A binder for this site on the DUF2917 domain-containing protein from Xanthomonadales faces a mixed surface. Arginines, lysines and glutamates lie among hydrophobic side chains and prolines, on strands and their adjoining loops. Covering nonpolar surface is generally favorable, but stripping water from the charges beside it has a cost.

The target sequence is: MGLSDAPIASRAKGTISGWEPGTEFSLENGQVWKVLKGKLRLDSPRESPEIRVVPGIAGRWFLEVDPELPKARVYRID

The binder is a nanobody, with this starting sequence: QVQLQESGGGLVQSGGSLRLSCAASRNTFIPTFMGWYRQAPGNQRELVASITDRGTTKYVDSVKGRFTISRDIAENTVYLQMNSLNPEDTAVYYCKGNYIGYDEWFSYWGKGTQVTVSS

The predicted pose of the binder on its target:
């Protein structure tokens, strides 16, 4: 299957309080992801949370801080 | 677009069991989260149980050990097995699905199914 990659799991560096277009997520695995679409403010800041970057259709990626919450559309910039 | 349809609700005596089903319409979206929520009159809708695309489950404390969430990926269906029901479980139960579409992330809700537990 060549249309999508597997999800990427890592801890995020630092504190996540939310995101908006332009927000950058630096991951402990060395990757950096930037928000293209989506905005959310978290009720409580998450310190170095475990997150996933989930592949979508046609090379798109979505960053998941919490499975129940909206995901951010992201792209890799490192 | 995804349509979610709950079934399996009804009237049951305290101590009884029910199994709820939530069938999703066929679609090309990628499911990442399925959850059961409930809302009693006068209360906010609350998460009861959830299951992720990796199979990780969560439950609210009041239902742990009594309720079990499961899914059938091939049939696009999620289930909630509810055992040892008590009157405080009385509510409308809703399923919710979170999906990755083509360019955006979406969530969809079912219309709900009534569960009534008599004493």
């Amino acid at each position: 299957m060549g249309l999508s990659d597997a999800p990427i799991a890592s801890r995020a560096k630092g504190t996540i309080s939310g995101w908006e277009p332009g927000t950058e997520f630096s991951l402990e695995n060395g990757q950096v992801w930037k928000v293209l679409k989506g905005k959310l403010r978290l009720d409580s800041p998450r310190e170095s949370p475990e997150i996933r970057v989930v592949p979508g259709i046609a090379g798109r990626w979505f960053l998941e801080v919490d499975p129940e919450l909206p995901k951010a559309r992201v792209y890799r910039i490192d | 677009q995804v349509q979610l349809q709950e079934s399996g609700g009804g009237l049951v005596q305290s101590g009884g069991s029910l199994r709820l089903s939530c069938a999703a319409s066929r679609n090309t979206f990628i499911p990442t989260f399925m959850g059961w929520y409930r809302q009693a009159p006068g209360n906010q809708r609350e998460l009861v149980a959830s299951i992720t695309d990796r199979g990780t489950t969560k439950y609210v404390d009041s239902v742990k050990g009594r309720f079990t969430i499961s899914r059938d990926i091939a049939e696009n269906t999620v289930y909630l097995q509810m055992n040892s029901l008590n009157p405080e479980d009385t509510a409308v139960y809703y399923c919710k699905g979170n999906y990755i579409g083509y360019d955006e992330w979406f969530s969809y809700w079912g219309k709900g199914t009534q569960v009534t537990v008599s004493s």

All structures here are computed, as is each verdict on whether a change strengthens, weakens or preserves binding; nothing is measured. Each mutant is made from, and compared with, the parent sequence, meaning the best design so far. Residues are numbered sequentially along each chain, not by an antibody scheme.

The replacement G101L, in CDR3, is predicted to be strongly deleterious. The glycine only grazes target I57, and with leucine the complex cannot be modelled reliably. So slight a contact does not explain the result, though the loop may need the backbone freedom of glycine.

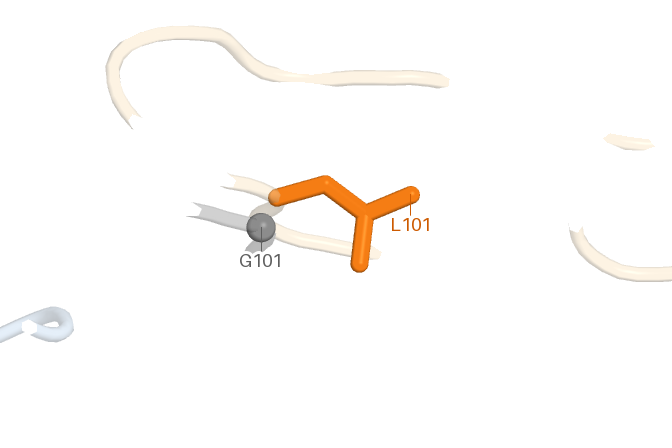
G101L is shown with the old residue in gray and the new in orange; target residues, blue in close-ups, are too distant to be drawn here. These views use one predicted model apiece and draw its polar contacts as dashes; the text follows the consensus of the predictions, so the two can differ.

With R54E, in CDR2, predicted affinity increases. The original arginine lies against target R52, putting two positive charges together. Glutamate keeps that contact and forms a salt bridge, so the gain probably comes from turning repulsion into attraction. Binder I100 also picks up contact with target K71. This mutant becomes the parent sequence.

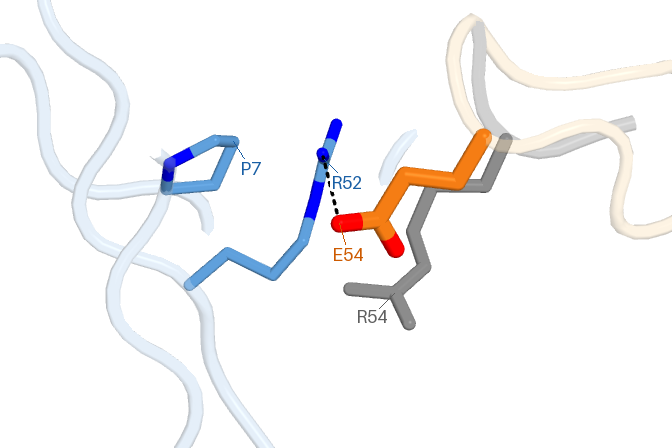
R54E is shown with target P7 and R52.

Y102Q, in CDR3, is predicted to be very harmful. The tyrosine rests against target I57 and R60 and hydrogen bonds to the arginine, whereas glutamine hardly reaches either. Although binder D103 gains packing against target R60, this apparently cannot substitute for the broad surface of the ring. Tyrosine stays.

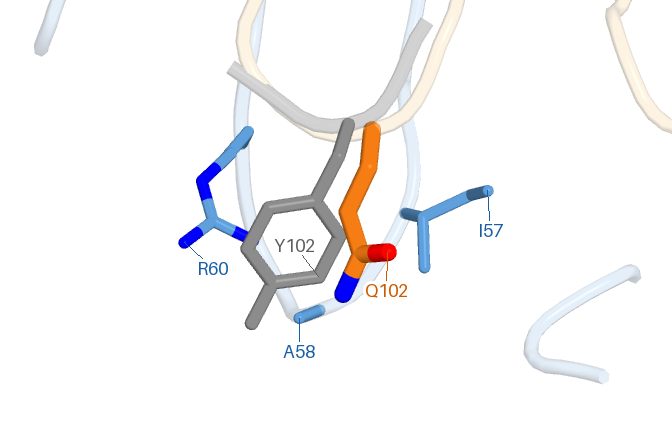
Y102Q is shown with target I57, A58 and R60.

Combining F33K in CDR1 with Y102F in CDR3 sharply decreases predicted affinity. Binder F33 covers target P67 and E68, but lysine finds no lasting partner. Phenylalanine at 102 lacks the tyrosine hydroxyl and meets target K37 instead of I57 and R60, with the nanobody now docked differently. Neither replacement can be blamed alone, and neither is kept.

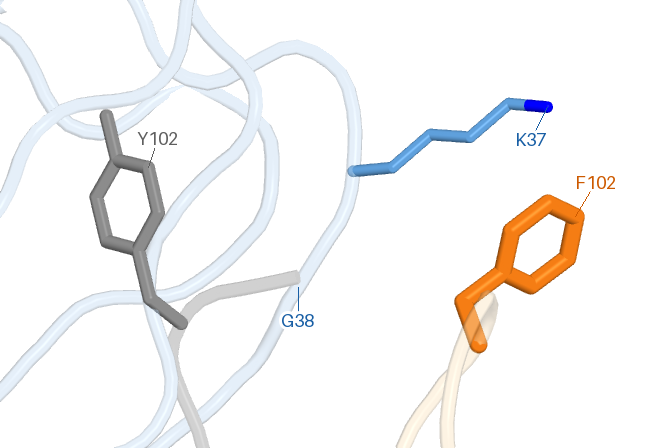
Y102F is shown with target K37 and G38, with the old binder superimposed on the new pose.

The pair T32L and D53V, in CDR1 and CDR2, is predicted to be highly deleterious. In the parent sequence, T32 touches and hydrogen bonds to target K71, while D53 forms a salt bridge with target R52. The mutant yields no trustworthy bound arrangement. Two hydrocarbon side chains cannot supply these polar interactions, a plausible cause, though their separate effects are unknown.

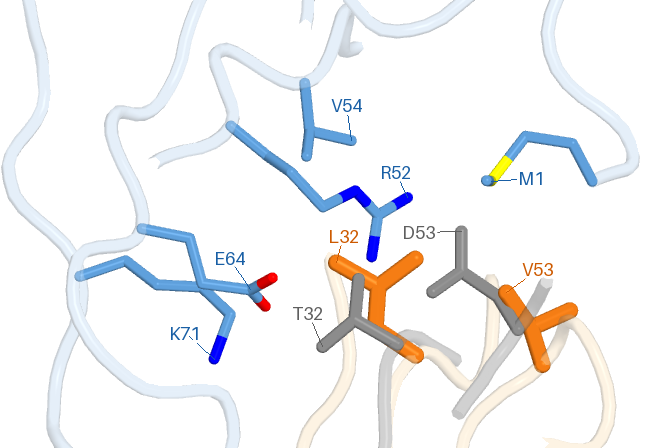
T32L and D53V are shown with target M1, R52, V54, E64 and K71.

Predicted affinity falls steeply with Y102W and D103Y, neighbors in CDR3. Tryptophan keeps contact with target I57 but loses the packing and hydrogen bond to R60. Tyrosine at 103 merely leans on target R60, where aspartate forms salt bridges with K37, R60 and R73. Binder I30 and W105 also lose their respective contacts with target G56 and L69. Removing the acid from this basic cluster probably accounts for part of the loss.

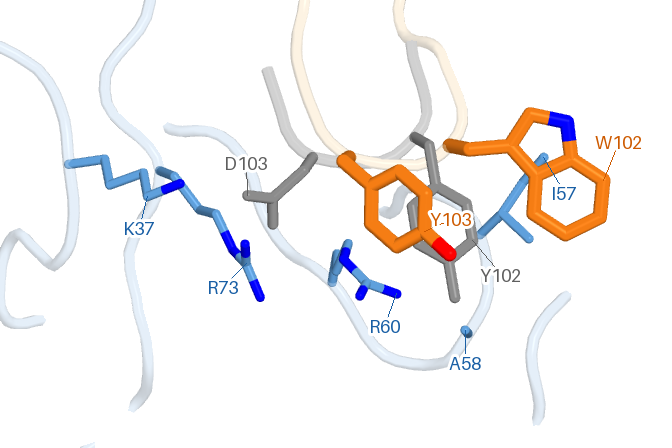
Y102W and D103Y are shown with target K37, I57, A58, R60 and R73.

On its own, T32Y is predicted to be very harmful. The compact CDR1 threonine hydrogen bonds to target K71, and with tyrosine the nanobody has no dependable placement. Both side chains carry a hydroxyl, which suggests that size and geometry matter here. The parent sequence still carries only R54E.

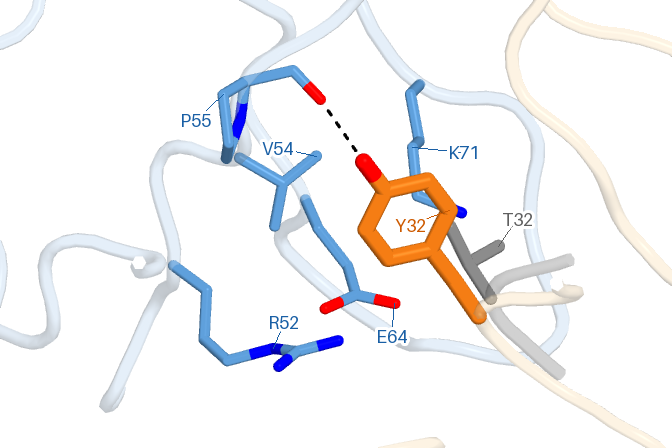
T32Y is shown with target R52, V54, P55, E64 and K71.

Together, F29L and P31V in CDR1 are predicted to be beneficial. Neither position holds a steady contact with the target, before or after. Elsewhere, binder E54 gains contact with target P7, and binder W105 gains target K37 and G38 while leaving L69. The effect may be indirect, through a change in loop shape, and cannot be assigned to either replacement alone. Both enter the parent sequence.

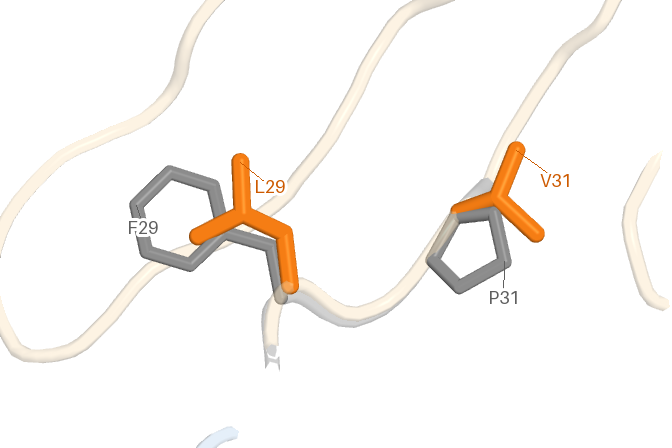
F29L and P31V are shown with no target residue near enough to be drawn.

D53E, in CDR2, decreases predicted affinity. Aspartate and glutamate both form a salt bridge with target R52, so the contacts offer no explanation. The extra methylene may make the same bridge more costly to hold in place. Aspartate is retained.

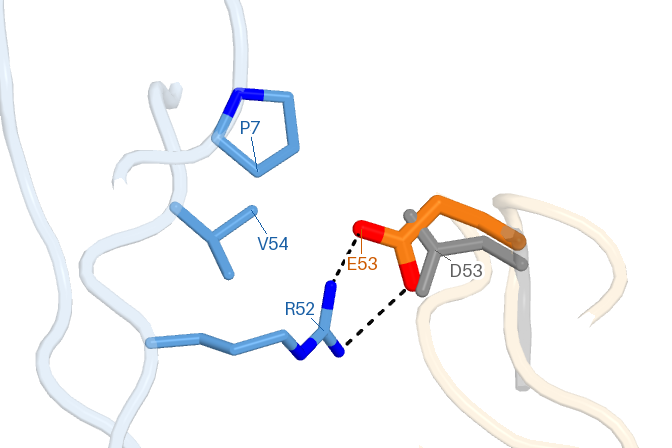
D53E is shown with target P7, R52 and V54.

A mutant carrying F33E in CDR1 and T52S in CDR2 is predicted to bind far more weakly. Both original residues sit against target P67, and the phenylalanine also covers target E68. No reliable complex emerges for the mutant. Both replacements remove nonpolar surface from beside the proline, and the new glutamate may also repel target E68.

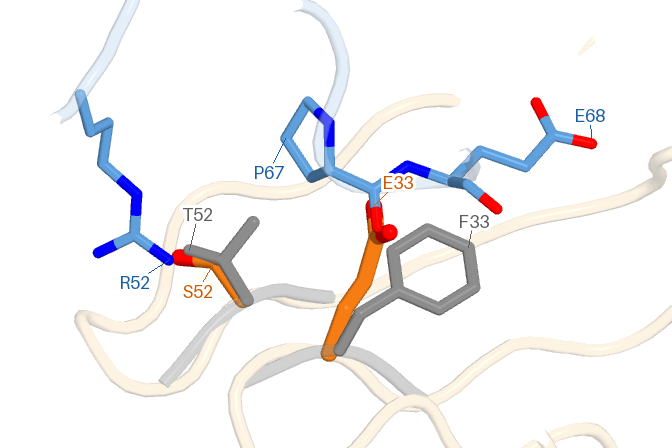
F33E and T52S are shown with target R52, P67 and E68, with the mutant superimposed on the earlier design's pose.

In CDR3, D103S with W105E is predicted to be strongly deleterious. Serine gives up the salt bridges to target K37, R60 and R73. The tryptophan spreads across target K37, G38, F62, P70 and K71, while glutamate engages only K71, through packing, a salt bridge and a hydrogen bond to its backbone. Binder E54, I100 and Y102 lose interactions too. The new charge pair seems a poor exchange for so much lost contact.

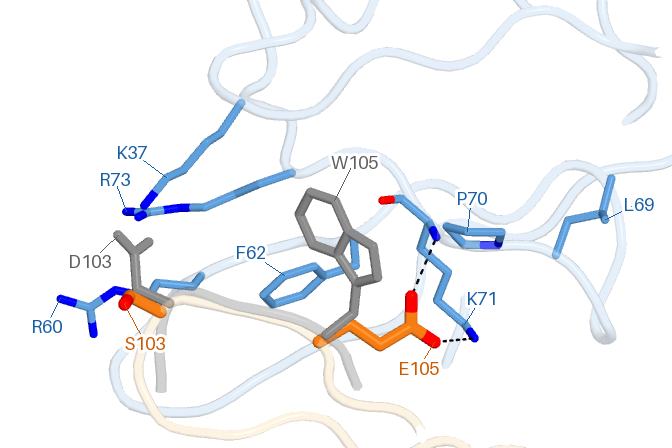
D103S and W105E are shown with target K37, R60, F62, L69, P70, K71 and R73.

When T32Y is made in the parent sequence that now includes F29L and P31V, predicted affinity again drops greatly. This time the ring can be placed, against target V54 and K71, with a hydrogen bond to the backbone of P55. However, the threonine's hydrogen bond to target K71 disappears, and binder Y37, E54 and W105 lose packing against target E68, P7 and K37, respectively. The larger residue may win its own contacts by displacing others.

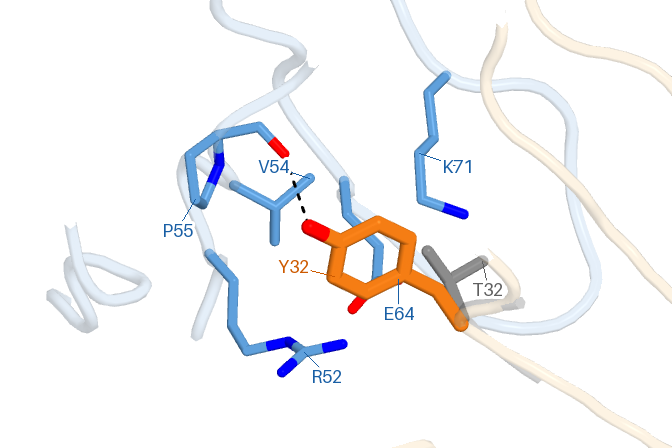
T32Y is shown with target R52, V54, P55, E64 and K71.

D103Y alone is predicted to be harmful. The CDR3 salt bridges to target K37, R60 and R73 give way to packing against R60 and a backbone hydrogen bond with R73. Binder W105 gains a hydrogen bond to the backbone of target K71, but binder Y102 loses its hydrogen bonds to target R60, and binder E54 leaves target P7. This mutant supports the inference that the basic cluster prefers a negative partner.

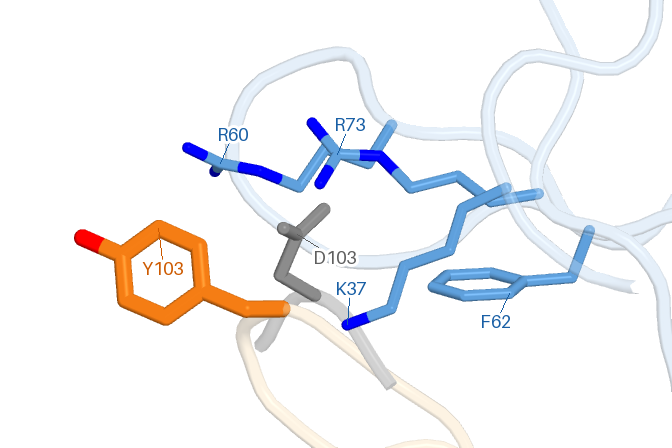
D103Y is shown with target K37, R60, F62 and R73.

Pairing T32W in CDR1 with W105Y in CDR3 brings a large decrease in predicted affinity. Tryptophan at 32 touches target P7, V54, P55 and K71 but lacks the hydrogen bond to K71, and binder E54 loses packing against target P7 and R52. Tyrosine at 105 keeps target P70 and K71 and adds L69, including a hydrogen bond to its backbone, but abandons K37, G38 and F62. Either replacement, or both, could be responsible.

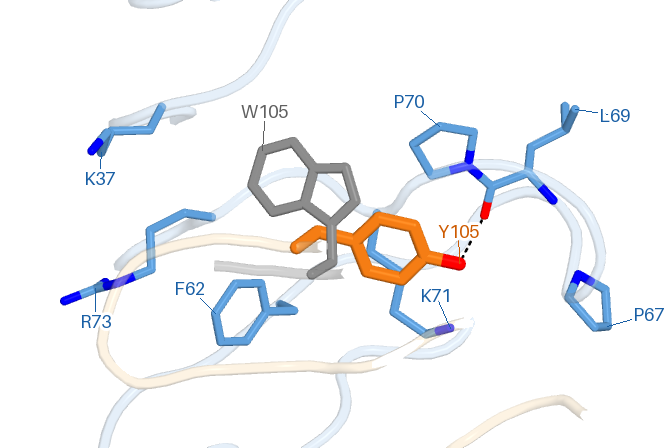
W105Y is shown with target K37, F62, P67, L69, P70, K71 and R73.

E104N, in CDR3, is predicted to be helpful. Both side chains only brush target K37 and F62, and the differences appear in their neighbors. Binder D103 gains a backbone hydrogen bond with target K37, and binder W105 extends onto target A72 and R73, although binder Y102 loses its backbone hydrogen bond with target R60. The shorter, neutral residue may let the loop settle more favorably. E104N joins the parent sequence.

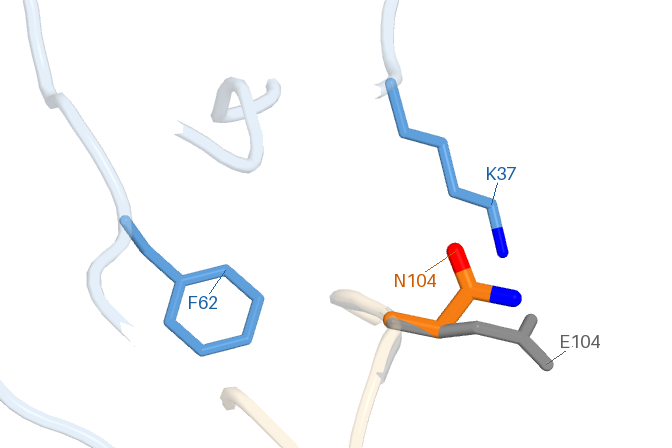
E104N is shown with target K37 and F62.

With I100W, also in CDR3, predicted affinity decreases sharply. Isoleucine nestles against target F62 and K71, whereas tryptophan leaves the binding mode uncertain. The rigid double ring is probably too large for this space.

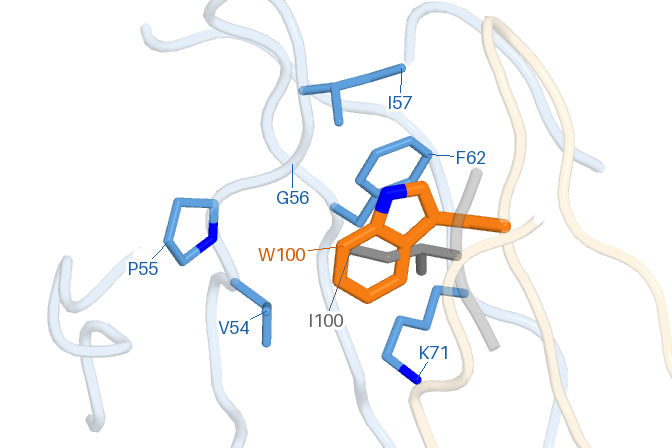
I100W is shown with target V54, P55, G56, I57, F62 and K71.

I100Y is predicted to be highly deleterious as well. In place of the isoleucine's fit against target F62 and K71, there is again no credible model of the complex. The two aromatic mutants together suggest a preference for a compact aliphatic side chain.

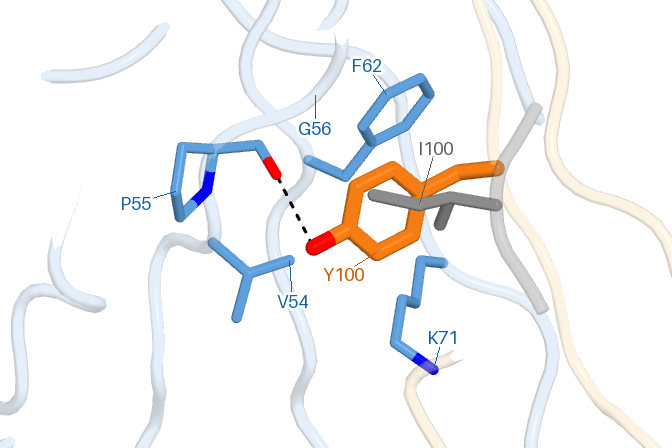
I100Y is shown with target V54, P55, G56, F62 and K71.

The CDR1 replacement F33I is predicted to be very harmful. Phenylalanine lies over target P67 and E68, and the isoleucine mutant cannot be positioned with confidence. Hydrophobicity alone therefore seems insufficient. Flat aromatic rings often stack well against proline, which a branched side chain may be unable to imitate.

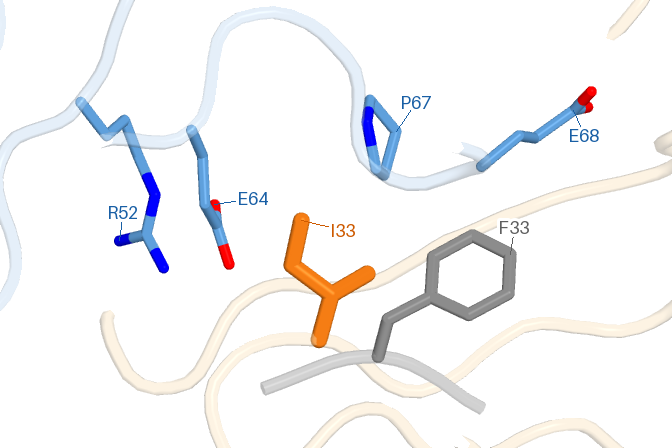
F33I is shown with target R52, E64, P67 and E68.

The best design overall carries F29L, P31V, R54E and E104N. Its interface is modelled with confidence, and it is predicted to bind far better than the starting nanobody.

Its sequence is: QVQLQESGGGLVQSGGSLRLSCAASRNTLIVTFMGWYRQAPGNQRELVASITDEGTTKYVDSVKGRFTISRDIAENTVYLQMNSLNPEDTAVYYCKGNYIGYDNWFSYWGKGTQVTVSS

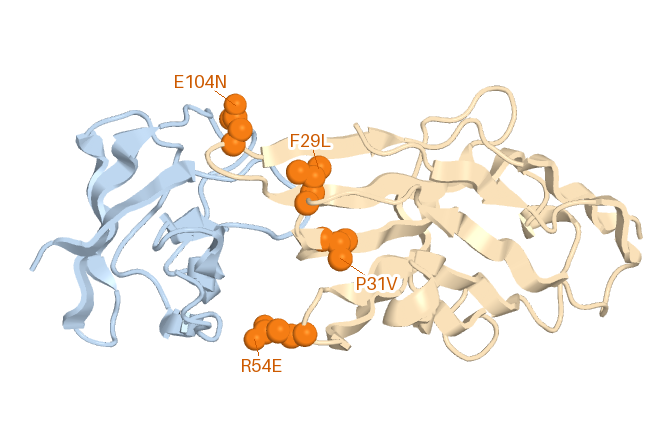
The whole final complex is shown with the target in pale blue, the binder in pale orange and the side chains that differ from the start as orange spheres.

Against this target, the predictions favor acidic side chains facing the arginines. Binder D53 and E54 share target R52, with the shorter acid preferred at 53. Binder D103 forms salt bridges with target R60 and R73 and a backbone hydrogen bond with K37.

Around these charges, they favor particular shapes in the binder: phenylalanine at 33 and threonine at 52 against target P67, isoleucine at 100 against target F62 and K71, and tyrosine at 102 against target I57 and R60. Binder W105 spans target K37, G38, F62 and P70 through R73, although it and T52 are only ever replaced alongside another residue. A small hydrogen-bonding side chain at binder position 32 suits target K71. Binder Y37, K96 and N98, which are never varied, add hydrogen bonds to the target's P67 and E68 loop.

The predictions argue against a positive charge at binder position 54, loss of the acid at 103, loss of the rings at 33 and 102, aromatic bulk at 32 or 100, and leucine in place of G101. They favor keeping these central residues, relieving like-charge repulsion, and seeking further gains at loop positions such as 29, 31 and 104, which make little or no contact themselves but may help position the residues that do.